Substitutions in a minibinder against a putative restriction endonuclease domain

The target is a putative restriction endonuclease domain-containing protein from Burkholderiales, and the sequence used may be a single domain of it: MNAVVEPSRHKLTIDDFVRMGEAGIFAEDARIELIEGDLFDMPPIGTRHSSVSNRLTRLLVRLAGDAAIVSVGNPVLLPPWSMPQPDFLLLRPCADFYEAAHPGAGDVLLAIELGDATLRFDRITKARVYAANGINEYWVVDLPGRRLHVHRGPTPGGSWASVEKYDAPFRVSPAALPALTLSSDDLWPTRP

Its binding site spans a loop near the N terminus, a helix, the loop after that helix and neighbouring strands. The binder is a helical protein of 63 residues, which starts as: MTNAEIVDELVDLLARRFLADELLLTLEFLLRLQATSEKRGRNPNNRRFVMRLKEAYEEAAAK

In silico complex, binder last:
Amino acid sequence: MNAVVEPSRHKLTIDDFVRMGEAGIFAEDARIELIEGDLFDMPPIGTRHSSVSNRLTRLLVRLAGDAAIVSVGNPVLLPPWSMPQPDFLLLRPCADFYEAAHPGAGDVLLAIELGDATLRFDRITKARVYAANGINEYWVVDLPGRRLHVHRGPTPGGSWASVEKYDAPFRVSPAALPALTLSSDDLWPTRP
Amino acid sequence: MTNAEIVDELVDLLARRFLADELLLTLEFLLRLQATSEKRGRNPNNRRFVMRLKEAYEEAAAK
Repeated sequence: MNAVVEPSRHKLTIDDFVRMGEAGIFAEDARIELIEGDLFDMPPIGTRHSSVSNRLTRLLVRLAGDAAIVSVGNPVLLPPWSMPQPDFLLLRPCADFYEAAHPGAGDVLLAIELGDATLRFDRITKARVYAANGINEYWVVDLPGRRLHVHRGPTPGGSWASVEKYDAPFRVSPAALPALTLSSDDLWPTRP
Repeated sequence: MTNAEIVDELVDLLARRFLADELLLTLEFLLRLQATSEKRGRNPNNRRFVMRLKEAYEEAAAK
């Protein structure tokens, strides 16, 4: 089968992006991500996002223990074209806590994005990019809808073998960490 | 190297690799970033990078 080669435009590499940051051309308060060679200025975080982020941070640190390192809003390297900052990564244990280098896709047990203003970007563009770069499991927390999308079985073409949607109530564990269970009540407590 | 020299070197590297319309995409992003706040608009390294990138874009577009 002959593949049709589409012309691709020139892309910024991770190396270009890092050099731009080191030259101080981004504002210190800017949250800039490189995705498939393009720069994205991420919108401000609202209280819906920060509330769930706070709950998830406490939960993941407690439940992961020594089984994973919890990364909160830090980069992952997806060379040569992408350096996103997922809201959460569960990373393989590493003695230097990734001081020598940012994690790559092979270090990631789970990536999580909290989608509010960027929900479509998280569900479409980031899902494709994470799959194409070999992230094994990707969760999108739909903050307005209070649901979870679980992506498993990435392909090099940027698709996922399964994408399961969970409305509350749910309990879900990452495949790599079956003892780590997230419930909908952990994110959005119900009260009698 | 000074930040100005680093900026100039990076612009030169991008200009050798990118076509005019590709330079424009980066320029447009940086101009939007400048506009998001007075603090970002006063960043001297951003301003120099935008100035130099605009010159590179104009040179490439004239060909």

On the target, the first loop includes Arg9 to Thr13, the helix presents Asp16, Arg19, Met20 and Ala23, and the next loop carries Ile25, Phe26 and Asp29. The strands add Ile32 and Asp38 to Asp41. All structures and binding changes here are computed predictions, not measurements. Each design is compared with the parent sequence, meaning the best one so far.

L13Y has essentially no predicted effect on binding. The binder's Leu13, in helix 1, only grazes target Arg19, and tyrosine makes similarly light contact with target Asp16 and Arg19. The position appears to lie at the rim, where a ring adds little.

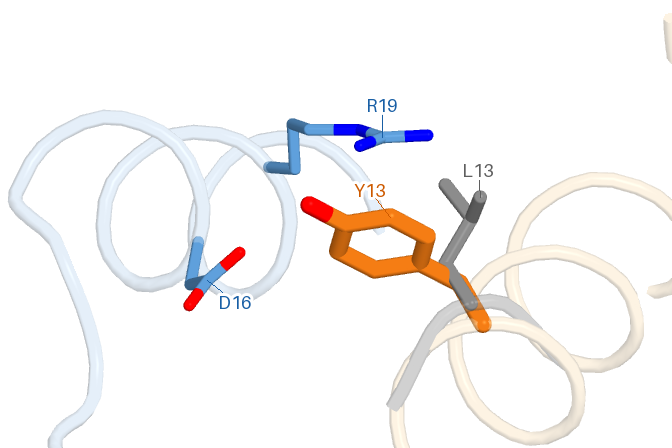
L13Y beside target Asp16 and Arg19, with the old side chain gray, the new one orange and target residues blue. In every panel, a dashed line is a polar contact in that particular model; only those that persist from model to model count as bonds in the text.

V7Y+L10W+L13Y+L30N is expected to be a much weaker binder. In the parent sequence, Leu10 rests on target Arg19 and Met20, while Val7 and Leu30 skim the nonpolar patch around target Ile25. The variant cannot be placed reliably on the target. Since L13Y alone is neutral, crowding or misplaced polarity from the other substitutions is plausible, but none can be singled out.

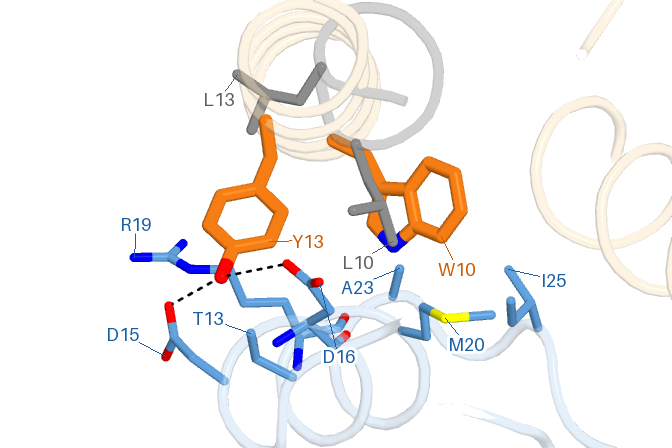
L10W and L13Y near target Asp16, Arg19, Met20 and Ala23.

For L33V, the predicted effect is negative. Leu33, in binder helix 2, lies against target Phe26, and with valine the binding arrangement becomes uncertain. Valine has less reach and suits a helix less well, either of which could matter.

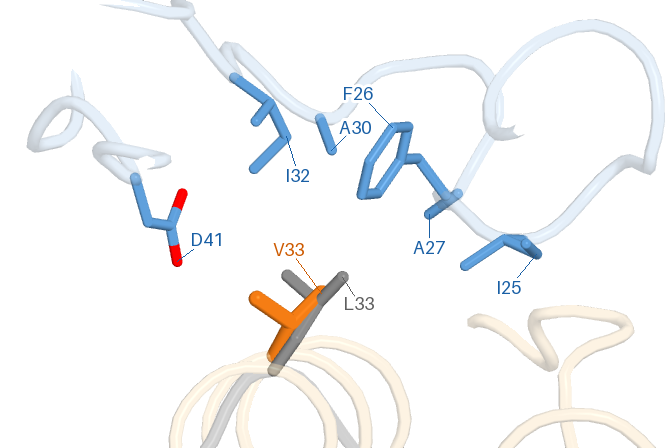
L33V with target Phe26, Ile32 and Asp41.

E22R leaves predicted affinity about where it was. The binder's Glu22 sits against target Arg9 and His10 and hydrogen-bonds to the His10 backbone. Arginine keeps that bond, adds one to the backbone of target Gly37 and forms a salt bridge with target Asp38. Other contacts drop away, including binder Arg17 with target His10 and binder Leu25 with target Arg9, so gains and losses may cancel.

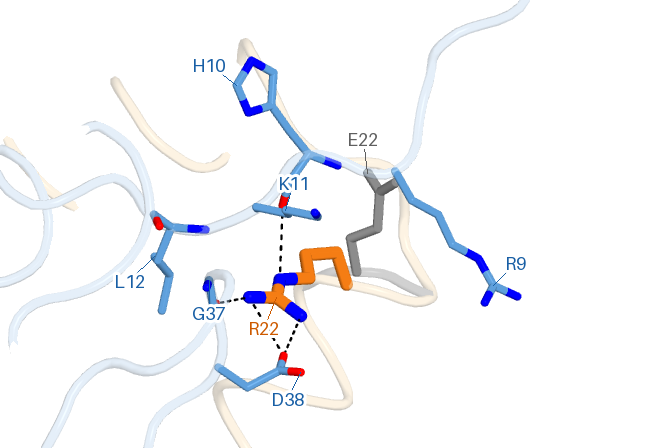
E22R with target Arg9, His10, Gly37 and Asp38.

F18Y is expected to reduce affinity sharply. Phe18, in the loop between the binder's first two helices, nestles against target His10, Lys11 and Leu12. Tyrosine adds only a hydroxyl, yet no dependable complex is predicted, which suggests a close fit with little tolerance for a polar group.

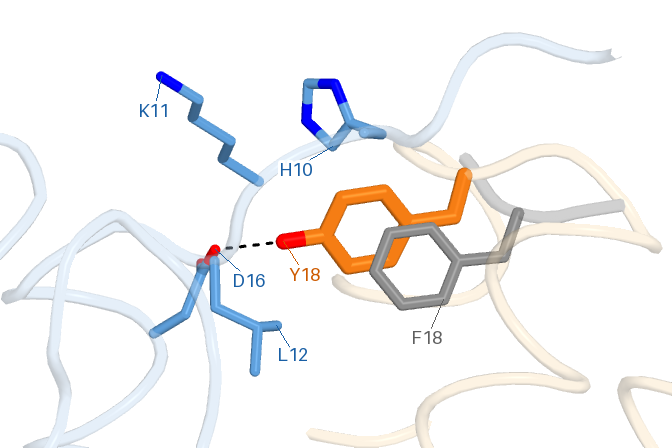
F18Y with target His10, Lys11 and Leu12.

The predicted effect of L10A is strongly negative. The binder's Leu10 covers Arg19 and Met20 on the target helix, and alanine is probably too short to do so, although the variant's placement is too uncertain to show this.

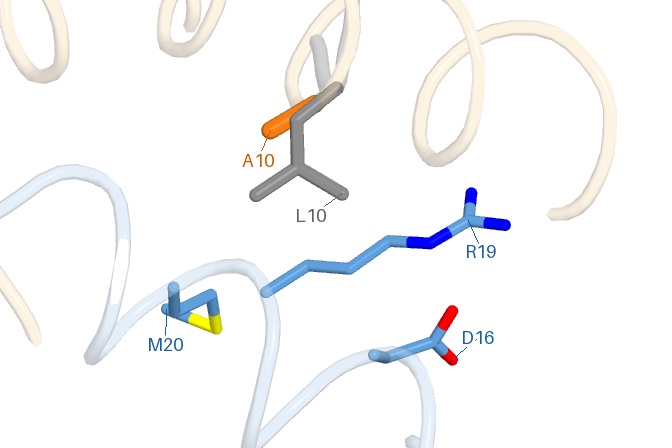
L10A, overlaid on the parent's pose, near target Asp16, Arg19 and Met20.

F49Y is expected to make a far weaker binder. Phe49, in binder helix 4, contacts target Met20 and Ile25, whereas the tyrosine variant has no well-defined binding mode. Burying a hydroxyl against these nonpolar side chains would likely be costly.

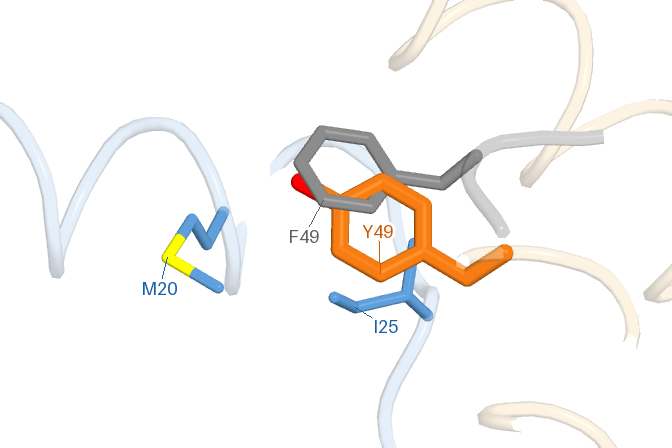
F49Y with target Met20 and Ile25.

R17Y+E22D+L30F+F49S has a large negative predicted effect. It removes the binder arginine that pairs with target Asp16, shortens the glutamate that reaches target His10, enlarges Leu30 and replaces the ring lying on target Met20 and Ile25 with a small polar group. No trustworthy structure results, and the loss cannot be assigned to any one substitution.

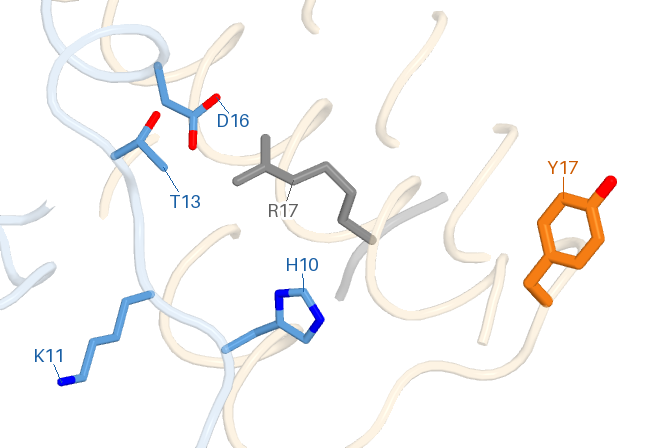
R17Y, overlaid on the parent's pose, near target His10, Lys11 and Asp16.

With F18W, affinity is expected to fall steeply. Tryptophan is still aromatic, but the design no longer docks convincingly. The surface formed by target His10, Lys11 and Leu12 seems to be selective for ring size and shape.

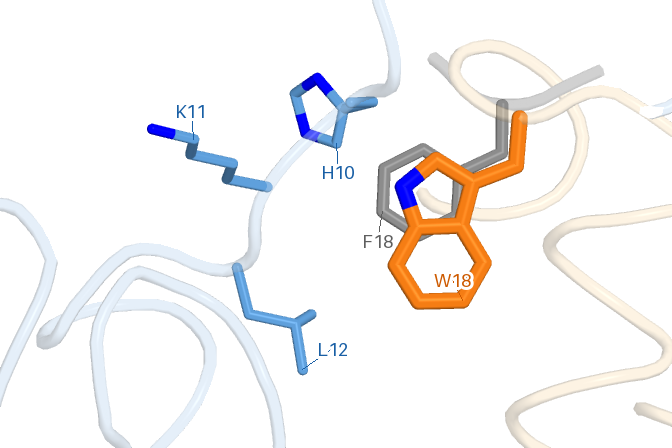
F18W with target His10, Lys11 and Leu12.

R17V is expected to reduce affinity greatly. The binder's Arg17 forms a salt bridge with target Asp16 and uses its own backbone to hydrogen-bond to target His10. The variant's contacts are unresolved, but valine cannot supply the charge and may also distort the end of helix 1.

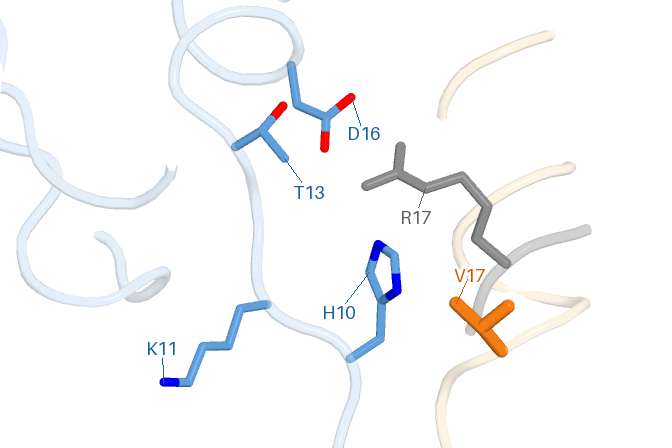
R17V with target His10, Lys11 and Asp16.

L33K is expected to be a weaker binder. A charged side chain replaces the leucine on target Phe26, and no reliable arrangement emerges. Together with the valine result, this suggests that binder position 33 needs both reach and nonpolar character.

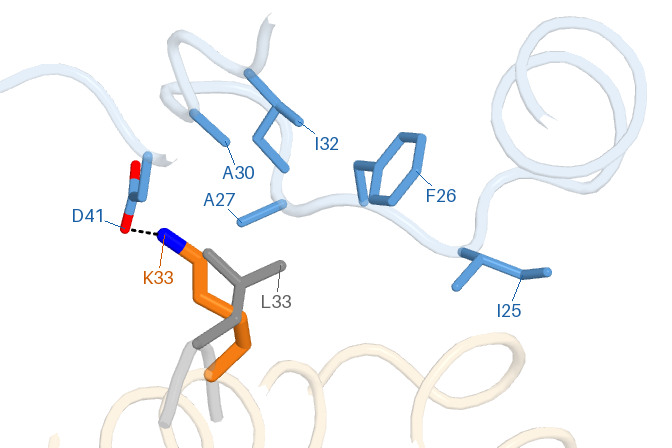
L33K with target Phe26, Ile32 and Asp41.

The predicted effect of R40V is roughly neutral. Arg40, in binder helix 3, forms salt bridges with target Asp29 and Asp41, bonds to the Asp29 backbone and lies on target Ala27 and Ala30. Valine retains only the Ala27 contact, and some packing elsewhere is lost too. The contacts do not explain the tolerance, though exposed salt bridges often contribute little. The parent sequence is still the starting one.

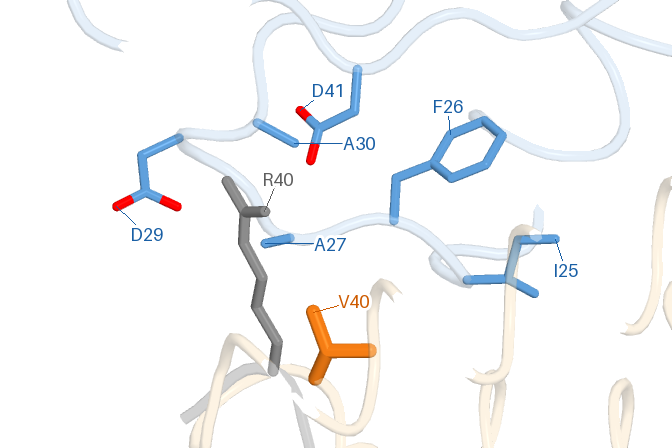
R40V with target Ala27, Asp29, Ala30 and Asp41.

L30F on its own is expected to enhance affinity. Where the binder's Leu30 only brushes target Met20, Ile25 and Phe26, phenylalanine packs against them and reaches target Leu39. The larger ring appears to fill spare room in this hydrophobic patch, even though binder Phe49 loses contact with target Met20. Its earlier appearance in a design with a negative predicted effect shows how companion substitutions can mask a useful one. L30F enters the parent sequence.

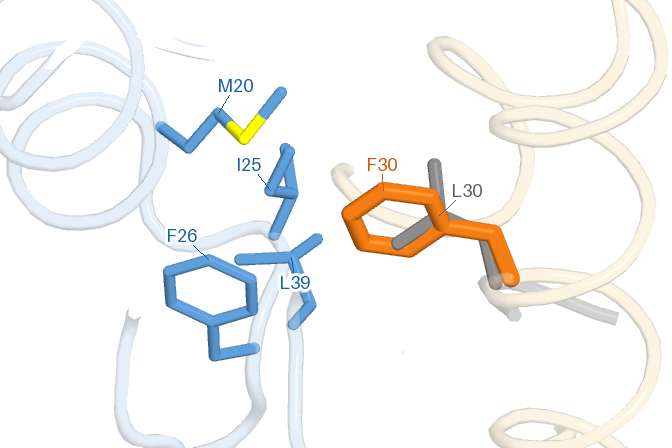
L30F with target Met20, Ile25, Phe26 and Leu39.

Adding I6K has a strongly positive predicted effect. Like the isoleucine it replaces in binder helix 1, lysine lies against target Ala23, but it also hydrogen-bonds to the backbone of target Glu22. A positive charge plausibly suits the exposed carbonyls at the end of the target helix. Elsewhere, binder Leu13 settles onto target Arg19, while binder Leu33 leaves target Phe26. The parent sequence now carries I6K+L30F.

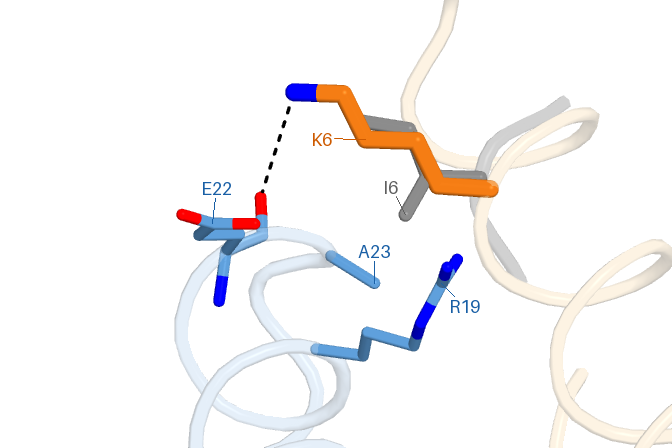
I6K with target Arg19, Glu22 and Ala23.

On this background, F18Q is expected to give a much weaker binder. Flexible, polar glutamine replaces the ring against target His10, Lys11 and Leu12, and the modelled complex becomes unreliable. Taken with tyrosine and tryptophan, it points to a specific preference for an unsubstituted phenyl ring.

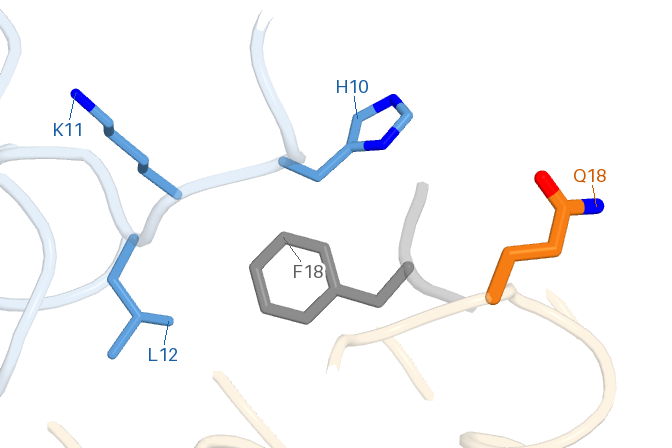
F18Q, overlaid on the parent's pose, near target His10, Lys11 and Leu12.

L13D+L25E+R40Q+R42M is expected to be a stronger binder. The binder's Asp13 exchanges packing on target Arg19 for a salt bridge, and its Glu25 pairs with target Arg9 where leucine had no stable contact. These acids also sit near like charges, target Asp16 and Asp38 respectively. Binder Gln40 gives up the arginine's salt bridges to lie on target Phe26 and Ala27 and bond to the Ala27 backbone, while position 42 makes no consistent contact before or after.

Nearby, binder Lys39 takes up target Asp29 and binder Asn43 bonds to the backbone of target Ile25. Binder Glu9 loses its salt bridge to target Arg19, and binder Arg17 its bond to the backbone of target Lys11. Better charge pairing may explain the gain, but no substitution is isolated, and all four pass into the parent sequence.

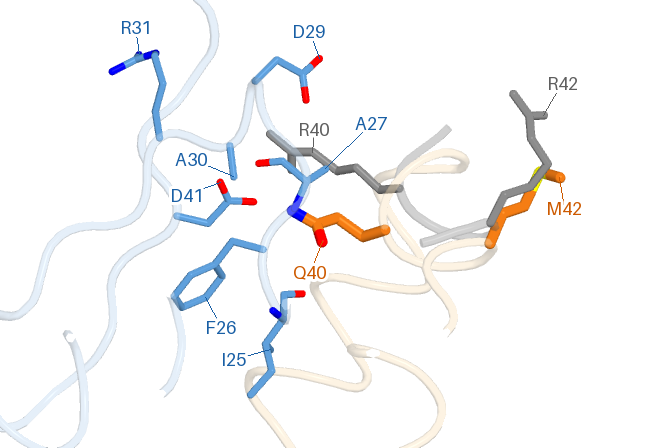
R40Q and R42M near target Phe26, Ala27, Asp29 and Asp41.

E9L makes no appreciable difference to predicted binding and is not kept. Glutamate and leucine at binder position 9 both merely skim target Arg19, which is already paired with binder Asp13.

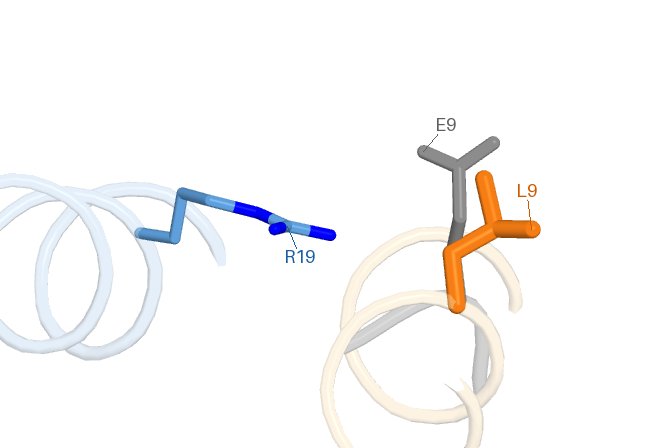
E9L beside target Arg19.

The best design overall is I6K+L13D+L25E+L30F+R40Q+R42M, which has a confidently modelled interface and is expected to be a far stronger binder than the start. Its sequence is: MTNAEKVDELVDDLARRFLADELLETLEFFLRLQATSEKQGMNPNNRRFVMRLKEAYEEAAAK

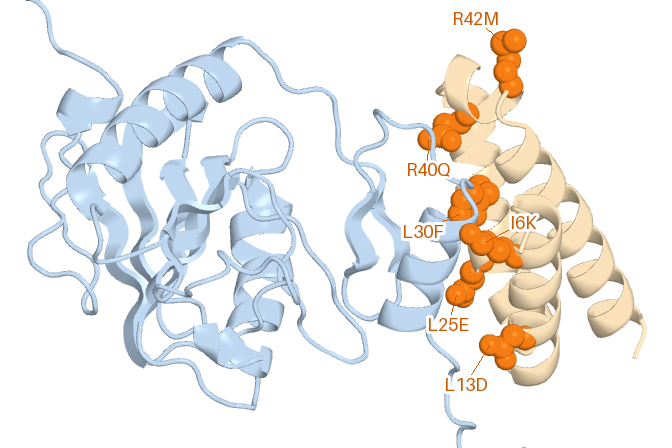
The whole final complex, with the target pale blue, the binder pale orange and side chains that differ from the start as orange spheres.

Against this target, the predictions favor a closely fitted hydrophobic centre. Binder Leu10, Phe30 and Phe49 cover the patch around target Met20 and Ile25, while Leu33 and the unvaried Phe29 lie on the target's strands. At the target's first loop and nearby Asp16, they favor phenylalanine at binder position 18 and arginine at 17. Around the edge, they favor lysine at binder position 6 to reach the backbone of the target helix and, as part of a combined change, acids at 13 and 25 facing the target's arginines, with glutamine at 40.

Binder positions 9, 13, 22 and 40 tolerate the single substitutions tried. The predictions argue against shortening Leu10 or Leu33, putting lysine at 33 or valine at 17, adding a hydroxyl to Phe49, or making Phe18 larger or more polar.